# Redesigning an antibody against an Aquirhabdus glutaredoxin family protein

The surface covered here is a mostly helical patch on a glutaredoxin family protein from Aquirhabdus. Two helical stretches, distant in sequence, make up most of it, along with a short loop and part of a strand. The binder is an antibody Fv, the paired variable domains of a heavy and a light chain. All structures and binding effects described here come from computation, and none has been measured in the laboratory.

Target sequence: MTWILYATQGCHLCENATLLLQQLAMARFVDWYHQDIIDLAQEETERLGLFIPVLKIKHEEHHWPFSLVELIQWHQEQHQTAVQIPSEILKSTD

Starting design: VH: QVQLQQSGPDVVRPGVSVKISCKGSGYDFTNTYFHWVKQSHAKSLEWIGVIDAGTGETKYNQKFKGKAAITVDKSSSTAYLELARLTSEDSAIYYCASLDVLNQEEYWGQGTSVTVSS VL: DIVLTQSPATLSVTPGDSVSLSCRASQTVQKYLHWYQQKSHESPRLLIKYVSMLQSGIPSRFSGSGSGTDFTLSINSVETEDFGMYFCQQGSRDQDTFGAGTKLELK

A model of the two together, with the target as the first chain:
Amino acid sequence: MTWILYATQGCHLCENATLLLQQLAMARFVDWYHQDIIDLAQEETERLGLFIPVLKIKHEEHHWPFSLVELIQWHQEQHQTAVQIPSEILKSTD
Amino acid sequence: QVQLQQSGPDVVRPGVSVKISCKGSGYDFTNTYFHWVKQSHAKSLEWIGVIDAGTGETKYNQKFKGKAAITVDKSSSTAYLELARLTSEDSAIYYCASLDVLNQEEYWGQGTSVTVSS
Amino acid sequence: DIVLTQSPATLSVTPGDSVSLSCRASQTVQKYLHWYQQKSHESPRLLIKYVSMLQSGIPSRFSGSGSGTDFTLSINSVETEDFGMYFCQQGSRDQDTFGAGTKLELK
């Protein structure tokens, strides 16, 4: 699952968020990219522009501030959910 | 202070496997990445790969896919590098290096010499 | 793969000299450029990460600069303990790579 950092040029808080993701990405397995909000539909640009930087993970938007601890926890939650399937669900016909 | 202790030197015949250990202490293992680095006799450094000790996810240098396998054992705070089908080109010093993500601190093991005799 | 080219291969100096070591990347590595020191018979030691961030316990005579593809490690007033190998390393993609190193030695 790819994370999206909604940002724009000239946003000082967006630089802080970028630095955290860069630190995490040095050896972390998070796939993420910048999305400039000016390239979105006008309604989304206006909505997100009030809150940037915004980090989107799956269906959730996380508003600044967020910490490196939170980034690590969100990654671990994403990985844990993706790999754990209860055995009862897999063997429902018994 | 955090220290990484690697297993001792190995001298092996071509064609076998070797498994190198890297035991850490004094930090939170689950928020740590472990990198493995090969140093050949020419002093050149080659990155082998990395494992996220918290999730078990790995990434490898393309050159080492099929050669190297990186694993962790959380209960013993130990990272492992397994090298398969050894040849003389695999003779090198192998380092583990840990990155504690929360503290942004990096620690290196003392290195493990692997010699593949012909 | 991103290739890191270090120059010069060997740098012979007298203690007290100031020196600069070059690292050039074949593609931009943004700020994911780091410098390591390796003394004889020792493990590598991280000196500088993210181009210019000096690591704890590293003397202030070490500094880093550069951007994009061109990076420099500077040592102001070399001390005898500084002799050894210096490597740059990048981690801007899925593949980490190292330069071939610069040997800093006594003249």

Numbering runs sequentially along each chain and follows no antibody convention. Binder residues are marked heavy-chain or light-chain, and unmarked residues belong to the target. Each round alters the working design, the best so far, and is compared with it. The starting design has no reliably predicted placement on the target.

## Round 1: heavy-chain Y33D, K59W and L99M

These three changes together are predicted to be harmful. They put an acid in place of a ring in CDR-H1, a bulky ring in place of a lysine in CDR-H2, and a more flexible hydrophobic side chain in CDR-H3. Neither version settles convincingly on the target, so contacts cannot explain the result. The starting design stays.

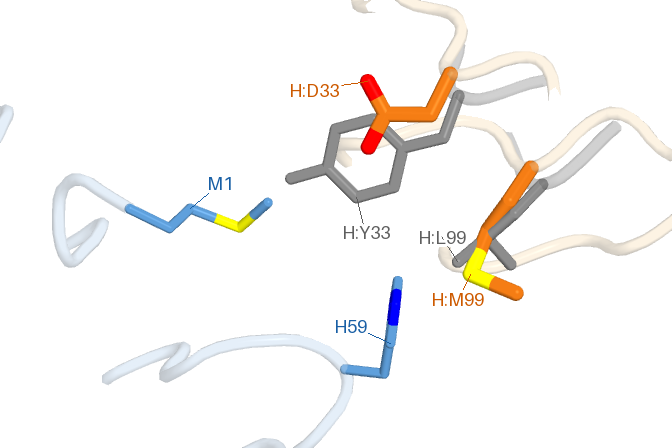
Heavy-chain Y33D and L99M near target M1 and H59, with the old binder laid onto the new pose; old side chains are gray, new ones orange and target residues blue. Here and below, any dashes link polar atoms that lie close in one sampled model; a bond that most other predictions lack is treated as absent in the text.

## Round 2: heavy-chain L99F and Q104G, light-chain K31D

This combination is predicted to be very helpful, and it becomes the working design. The antibody now has a defined position on the target. Heavy-chain F99 in CDR-H3 rests against M26 and A27, whose nonpolar side chains suit a flat aromatic ring. Heavy-chain G104, in the same loop, only grazes Q23, and light-chain D31 in CDR-L1 only grazes Q22.

The ring makes the most visible contribution, but glycine may also give the loop room or flexibility. This round cannot divide the credit.

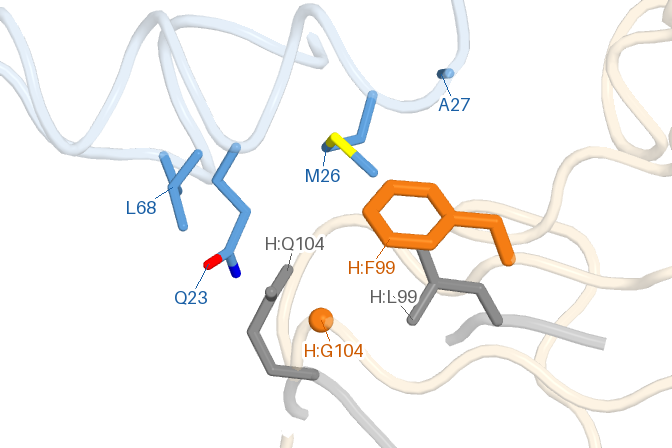
Heavy-chain L99F and Q104G with target Q23, M26, A27 and L68.

## Round 3: heavy-chain T30I

Isoleucine at this CDR-H1 position is predicted to be harmful. The threonine brushes I72 and Q76, whereas its replacement makes no lasting contact. The change removes a hydroxyl and adds nonpolar bulk that finds no partner, which may be unfavorable at the rim of an interface. Threonine stays.

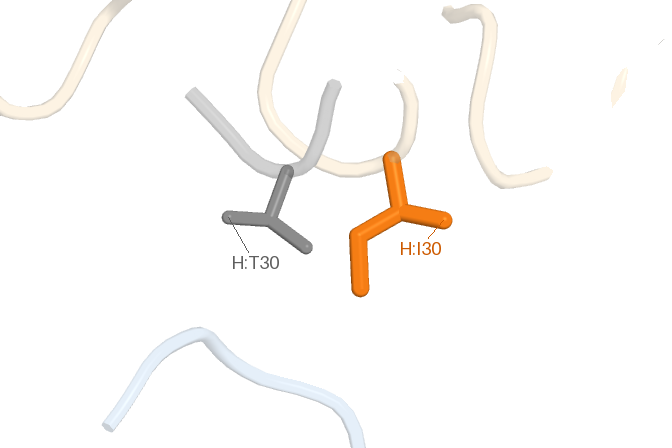
Heavy-chain T30I, with no target residue close enough to be drawn.

## Round 4: heavy-chain E57S and F99I, light-chain D96E

The three changes are predicted to be very harmful, and they are dropped. In the working design, heavy-chain E57 in CDR-H2 lies against F29 and H79 and hydrogen-bonds to the latter. Heavy-chain F99 covers M26 and A27, and light-chain D96 in CDR-L3 forms a salt bridge with R28.

The variant has no dependable placement at all. Shortening one acid, removing the ring and lengthening the other acid disturbs several parts of the interface at once, so no single change can be blamed.

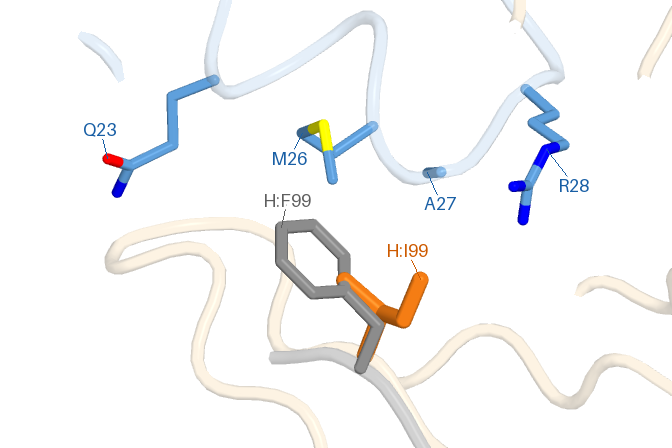
Heavy-chain F99I laid onto the earlier design's pose, with target Q23, M26, A27 and R28.

## Round 5: heavy-chain T30S

Serine is predicted to be harmless, though it brings no gain and is not kept. Like threonine, it just reaches I72 and Q76. Taken with round 3, this suggests that a small hydroxyl-bearing side chain suits the position and that the methyl group matters little.

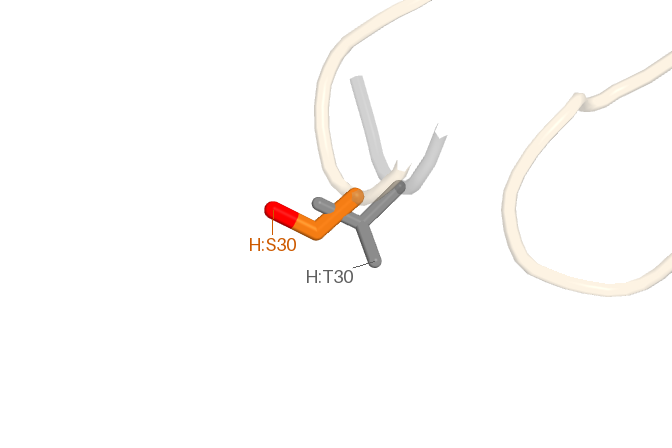
Heavy-chain T30S, with no target residue near enough to appear.

## Round 6: heavy-chain V101L

Lengthening this CDR-H3 side chain is predicted to be harmful. Both valine and leucine sit against L24 and I72 and hydrogen-bond to Q23 through their backbone. The losses come elsewhere: heavy-chain T55 leaves Q76, and heavy-chain L102 leaves V69. Valine may already fill the available space, so that leucine nudges the antibody out of position. Valine stays.

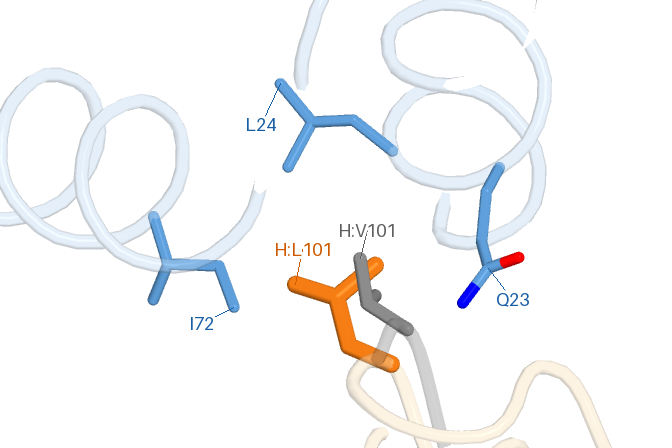
Heavy-chain V101L with target Q23, L24 and I72, the old binder laid onto the new pose.

## Round 7: heavy-chain T58S

This CDR-H2 change is predicted to be neutral. Either residue makes only glancing contact with F29, so the lost methyl probably has little to do. A hydrogen bond appears between heavy-chain Y33 and H75 without improving the outcome, and the working design keeps threonine.

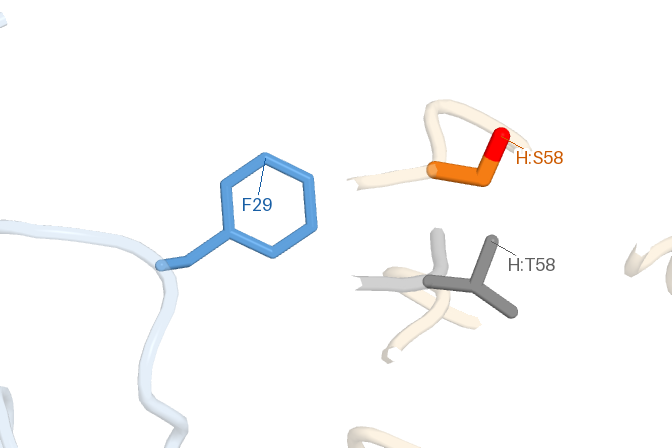
Heavy-chain T58S beside target F29.

## Round 8: light-chain G91I

Adding a side chain here in CDR-L3 is predicted to be helpful, and it is carried forward. Glycine has no consistent contact with the target, while isoleucine presses against M26 and R28. It probably fills a gap, since both methionine and the hydrocarbon stem of arginine make good neighbors for a branched nonpolar group.

The gain comes even though heavy-chain W47, T55 and L102 lose their packing against R28, Q76 and V69, respectively. The last two also vanish in round 6, so losing them does not by itself decide an outcome.

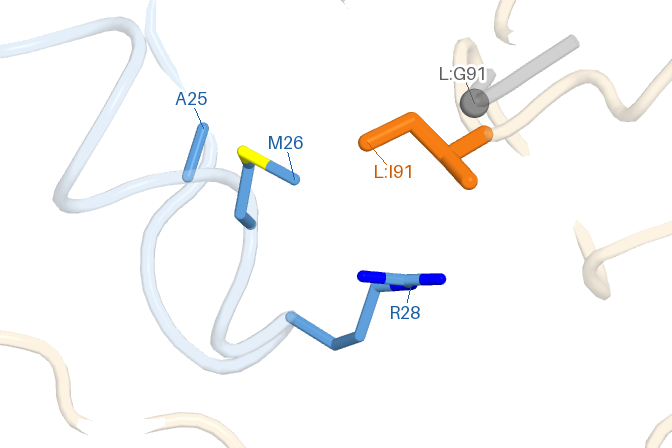
Light-chain G91I with target A25, M26 and R28.

## Round 9: heavy-chain N31Y

Tyrosine at this CDR-H1 position is predicted to be helpful and joins the working design. Asparagine does not engage the target steadily, but the larger ring reaches V69 and I72. Heavy-chain T55 also returns to Q76, and heavy-chain L102 to V69. Covering this hydrophobic helix face is the likely benefit. The contrast with round 3 suggests that added bulk pays only where it meets a partner.

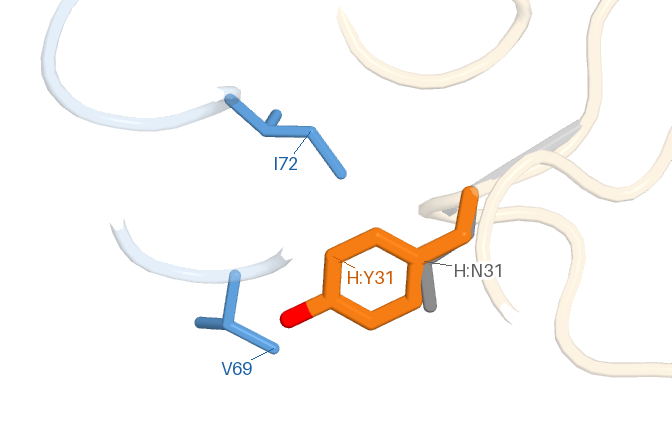
Heavy-chain N31Y with target V69 and I72, the old binder laid onto the new pose.

## Round 10: heavy-chain F99L, light-chain Y50I and D96E

Together these are predicted to be harmful, and none is kept. Heavy-chain F99 by now spans Q23, M26 and A27, and leucine retains only the last two. Light-chain I50 in CDR-L2 still touches Q22 and M26 but cannot make tyrosine's hydrogen bond to the Q22 backbone. Light-chain E96 preserves the salt bridge and adds packing against R28.

New hydrogen bonds, from heavy-chain H35 to R28 and from light-chain Y32 to target W32, do not compensate. The two lost rings are plausible causes, though neither is tested alone.

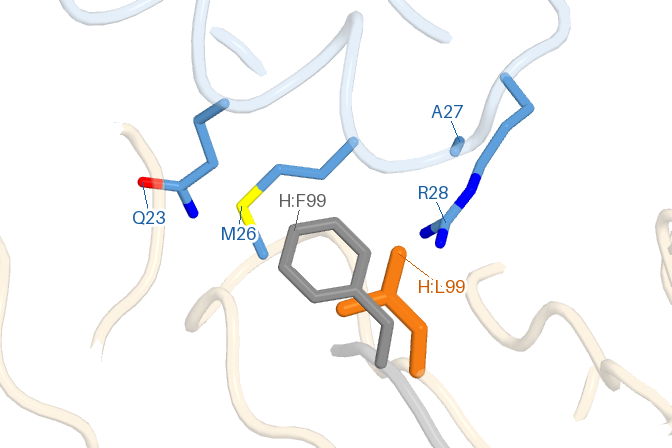
Heavy-chain F99L with target Q23, M26, A27 and R28.

## Round 11: heavy-chain T30D and N103S, light-chain Y50G

The prediction for this set is also harmful, so the working design stands. Heavy-chain D30 skims Q76, where threonine now has no regular contact. Heavy-chain position 103 in CDR-H3 stays at the fringe of Q23 with either residue.

The clearest loss is at light-chain position 50, where glycine gives up the hydrogen bond and the packing at Q22 and scarcely reaches M26. Light-chain Y32 picks up Q22 and A25, heavy-chain L102 trades V69 for I72, and heavy-chain T55 leaves Q76. The missing tyrosine is again a likely contributor.

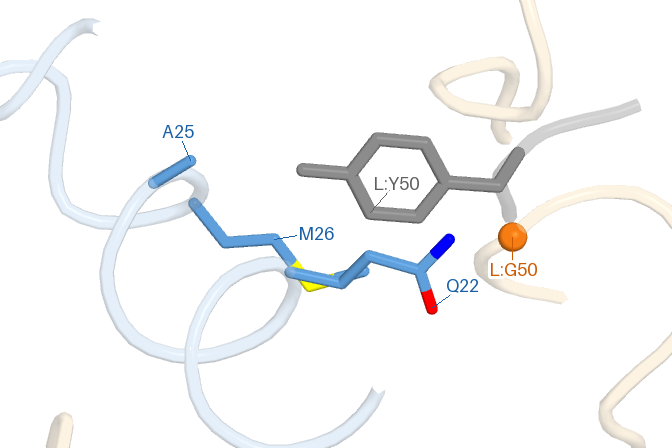
Light-chain Y50G with target Q22, A25 and M26.

## Round 12: heavy-chain Y31F, Y33F and L102M

Conservative as they are, these changes are predicted to be harmful and are discarded. Heavy-chain F31 still meets V69 and I72, and heavy-chain F33 still meets A27 and F29. Heavy-chain M102 keeps the leucine's contacts with L68 and V69 and its backbone hydrogen bond to Q23. Heavy-chain W47 even regains R28. The contacts do not explain the decline.

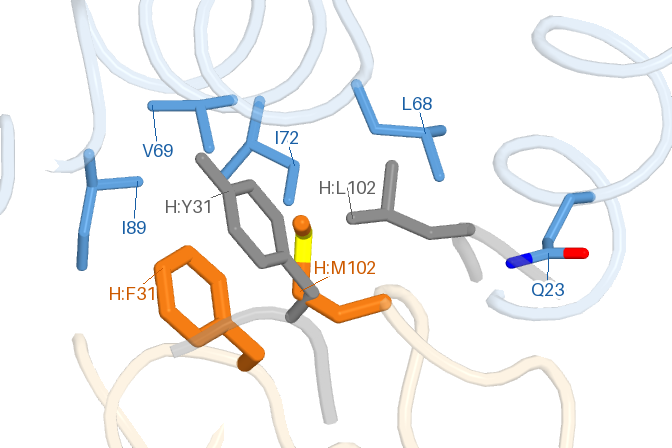
Heavy-chain L102M and Y31F with target residues including Q23, L68, V69 and I72.

## Round 13: heavy-chain I51V, T55D and E106D

This trio is predicted to be harmful and is not adopted. In CDR-H2, heavy-chain position 51 remains marginal to F29, while heavy-chain D55 exchanges threonine's packing on Q76 for faint contact with Q76 and H79. In CDR-H3, the shorter heavy-chain D106 loses a slight touch on M26.

Heavy-chain W47 gains R28, but heavy-chain F99 loses A27 and heavy-chain L102 loses V69. Changes at the edge may therefore loosen the center.

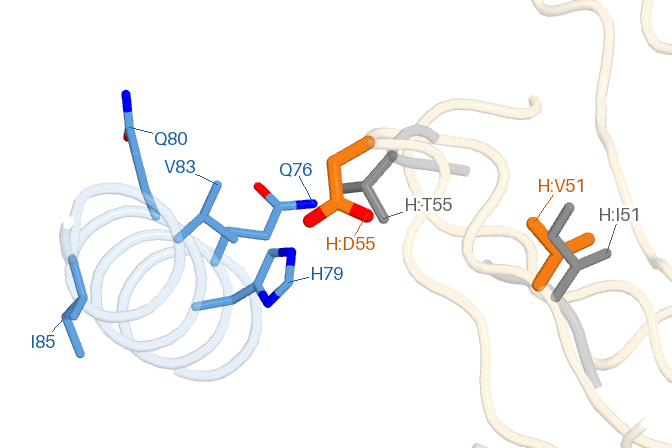
Heavy-chain T55D and I51V with target residues including Q76, H79 and Q80.

## Round 14: heavy-chain G104E

Glutamate here is predicted to be very harmful, and glycine stays. The new side chain packs against Q23, which glycine hardly reaches, and heavy-chain V101 and L102 gain L68 and I72, respectively. However, the backbone hydrogen bond from heavy-chain L102 to Q23 disappears.

A long, charged side chain may crowd Q23 or reshape CDR-H3 so that the bond cannot form. That would fit the removal of the similarly sized glutamine in round 2. More contact does not guarantee a better design.

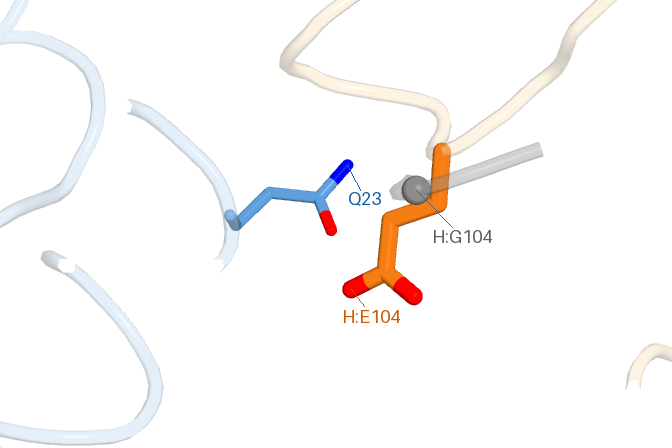
Heavy-chain G104E beside target Q23.

## Round 15: heavy-chain F99Y

Adding a hydroxyl to the ring is predicted to be harmless, with no net benefit. Tyrosine keeps the contacts with Q23, M26 and A27 and adds a hydrogen bond to the Q23 backbone, while heavy-chain L102 loses V69. The ring appears to be what matters, and phenylalanine stays.

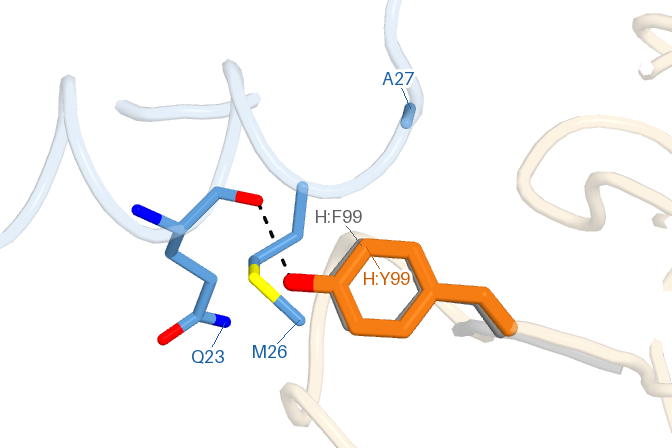
Heavy-chain F99Y with target Q23, M26 and A27.

## The final design

The best design overall is the one reached in round 9, carrying heavy-chain N31Y, L99F and Q104G and light-chain K31D and G91I. It is predicted to be far better than the start, and its interface is modelled with confidence.

Final design: VH: QVQLQQSGPDVVRPGVSVKISCKGSGYDFTYTYFHWVKQSHAKSLEWIGVIDAGTGETKYNQKFKGKAAITVDKSSSTAYLELARLTSEDSAIYYCASFDVLNGEEYWGQGTSVTVSS VL: DIVLTQSPATLSVTPGDSVSLSCRASQTVQDYLHWYQQKSHESPRLLIKYVSMLQSGIPSRFSGSGSGTDFTLSINSVETEDFGMYFCQQISRDQDTFGAGTKLELK

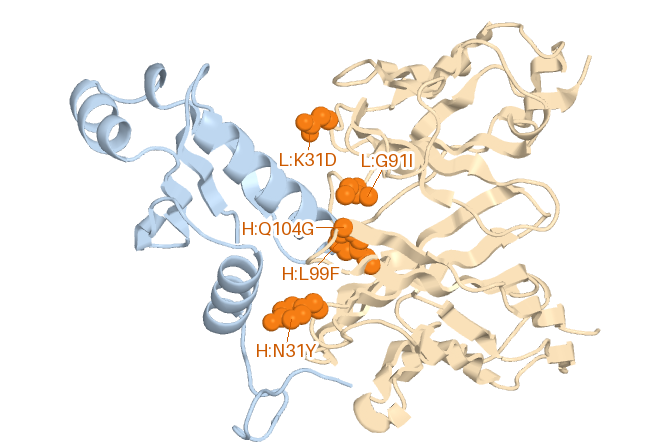
The whole final complex, with the target pale blue, the binder pale orange and side chains that differ from the start shown as orange spheres.

## What this target wants from a binder

Around M26, the predictions favor close nonpolar cover: phenylalanine or tyrosine at heavy-chain 99, isoleucine at light-chain 91, and light-chain Y50, which also bonds to the Q22 backbone. On the hydrophobic surface of L24, L68, V69 and I72, they favor heavy-chain Y31, a compact V101 and L102. The latter two also hold Q23 through their backbones, an arrangement that appears to suit glycine at heavy-chain 104.

In the modelled complex, R28 pairs with the acid of light-chain D96, and F29 is surrounded by heavy-chain Y33, V50, D52, E57 and K59. None of these binder residues is changed alone, so their individual needs are less certain.

The predictions argue against glutamate at heavy-chain 104, leucine at heavy-chain 101 and isoleucine at heavy-chain 30, where serine is tolerated, as it is at heavy-chain 58. Removing the rings at heavy-chain 99 or light-chain 50 also looks unfavorable, though that evidence comes only from combined changes.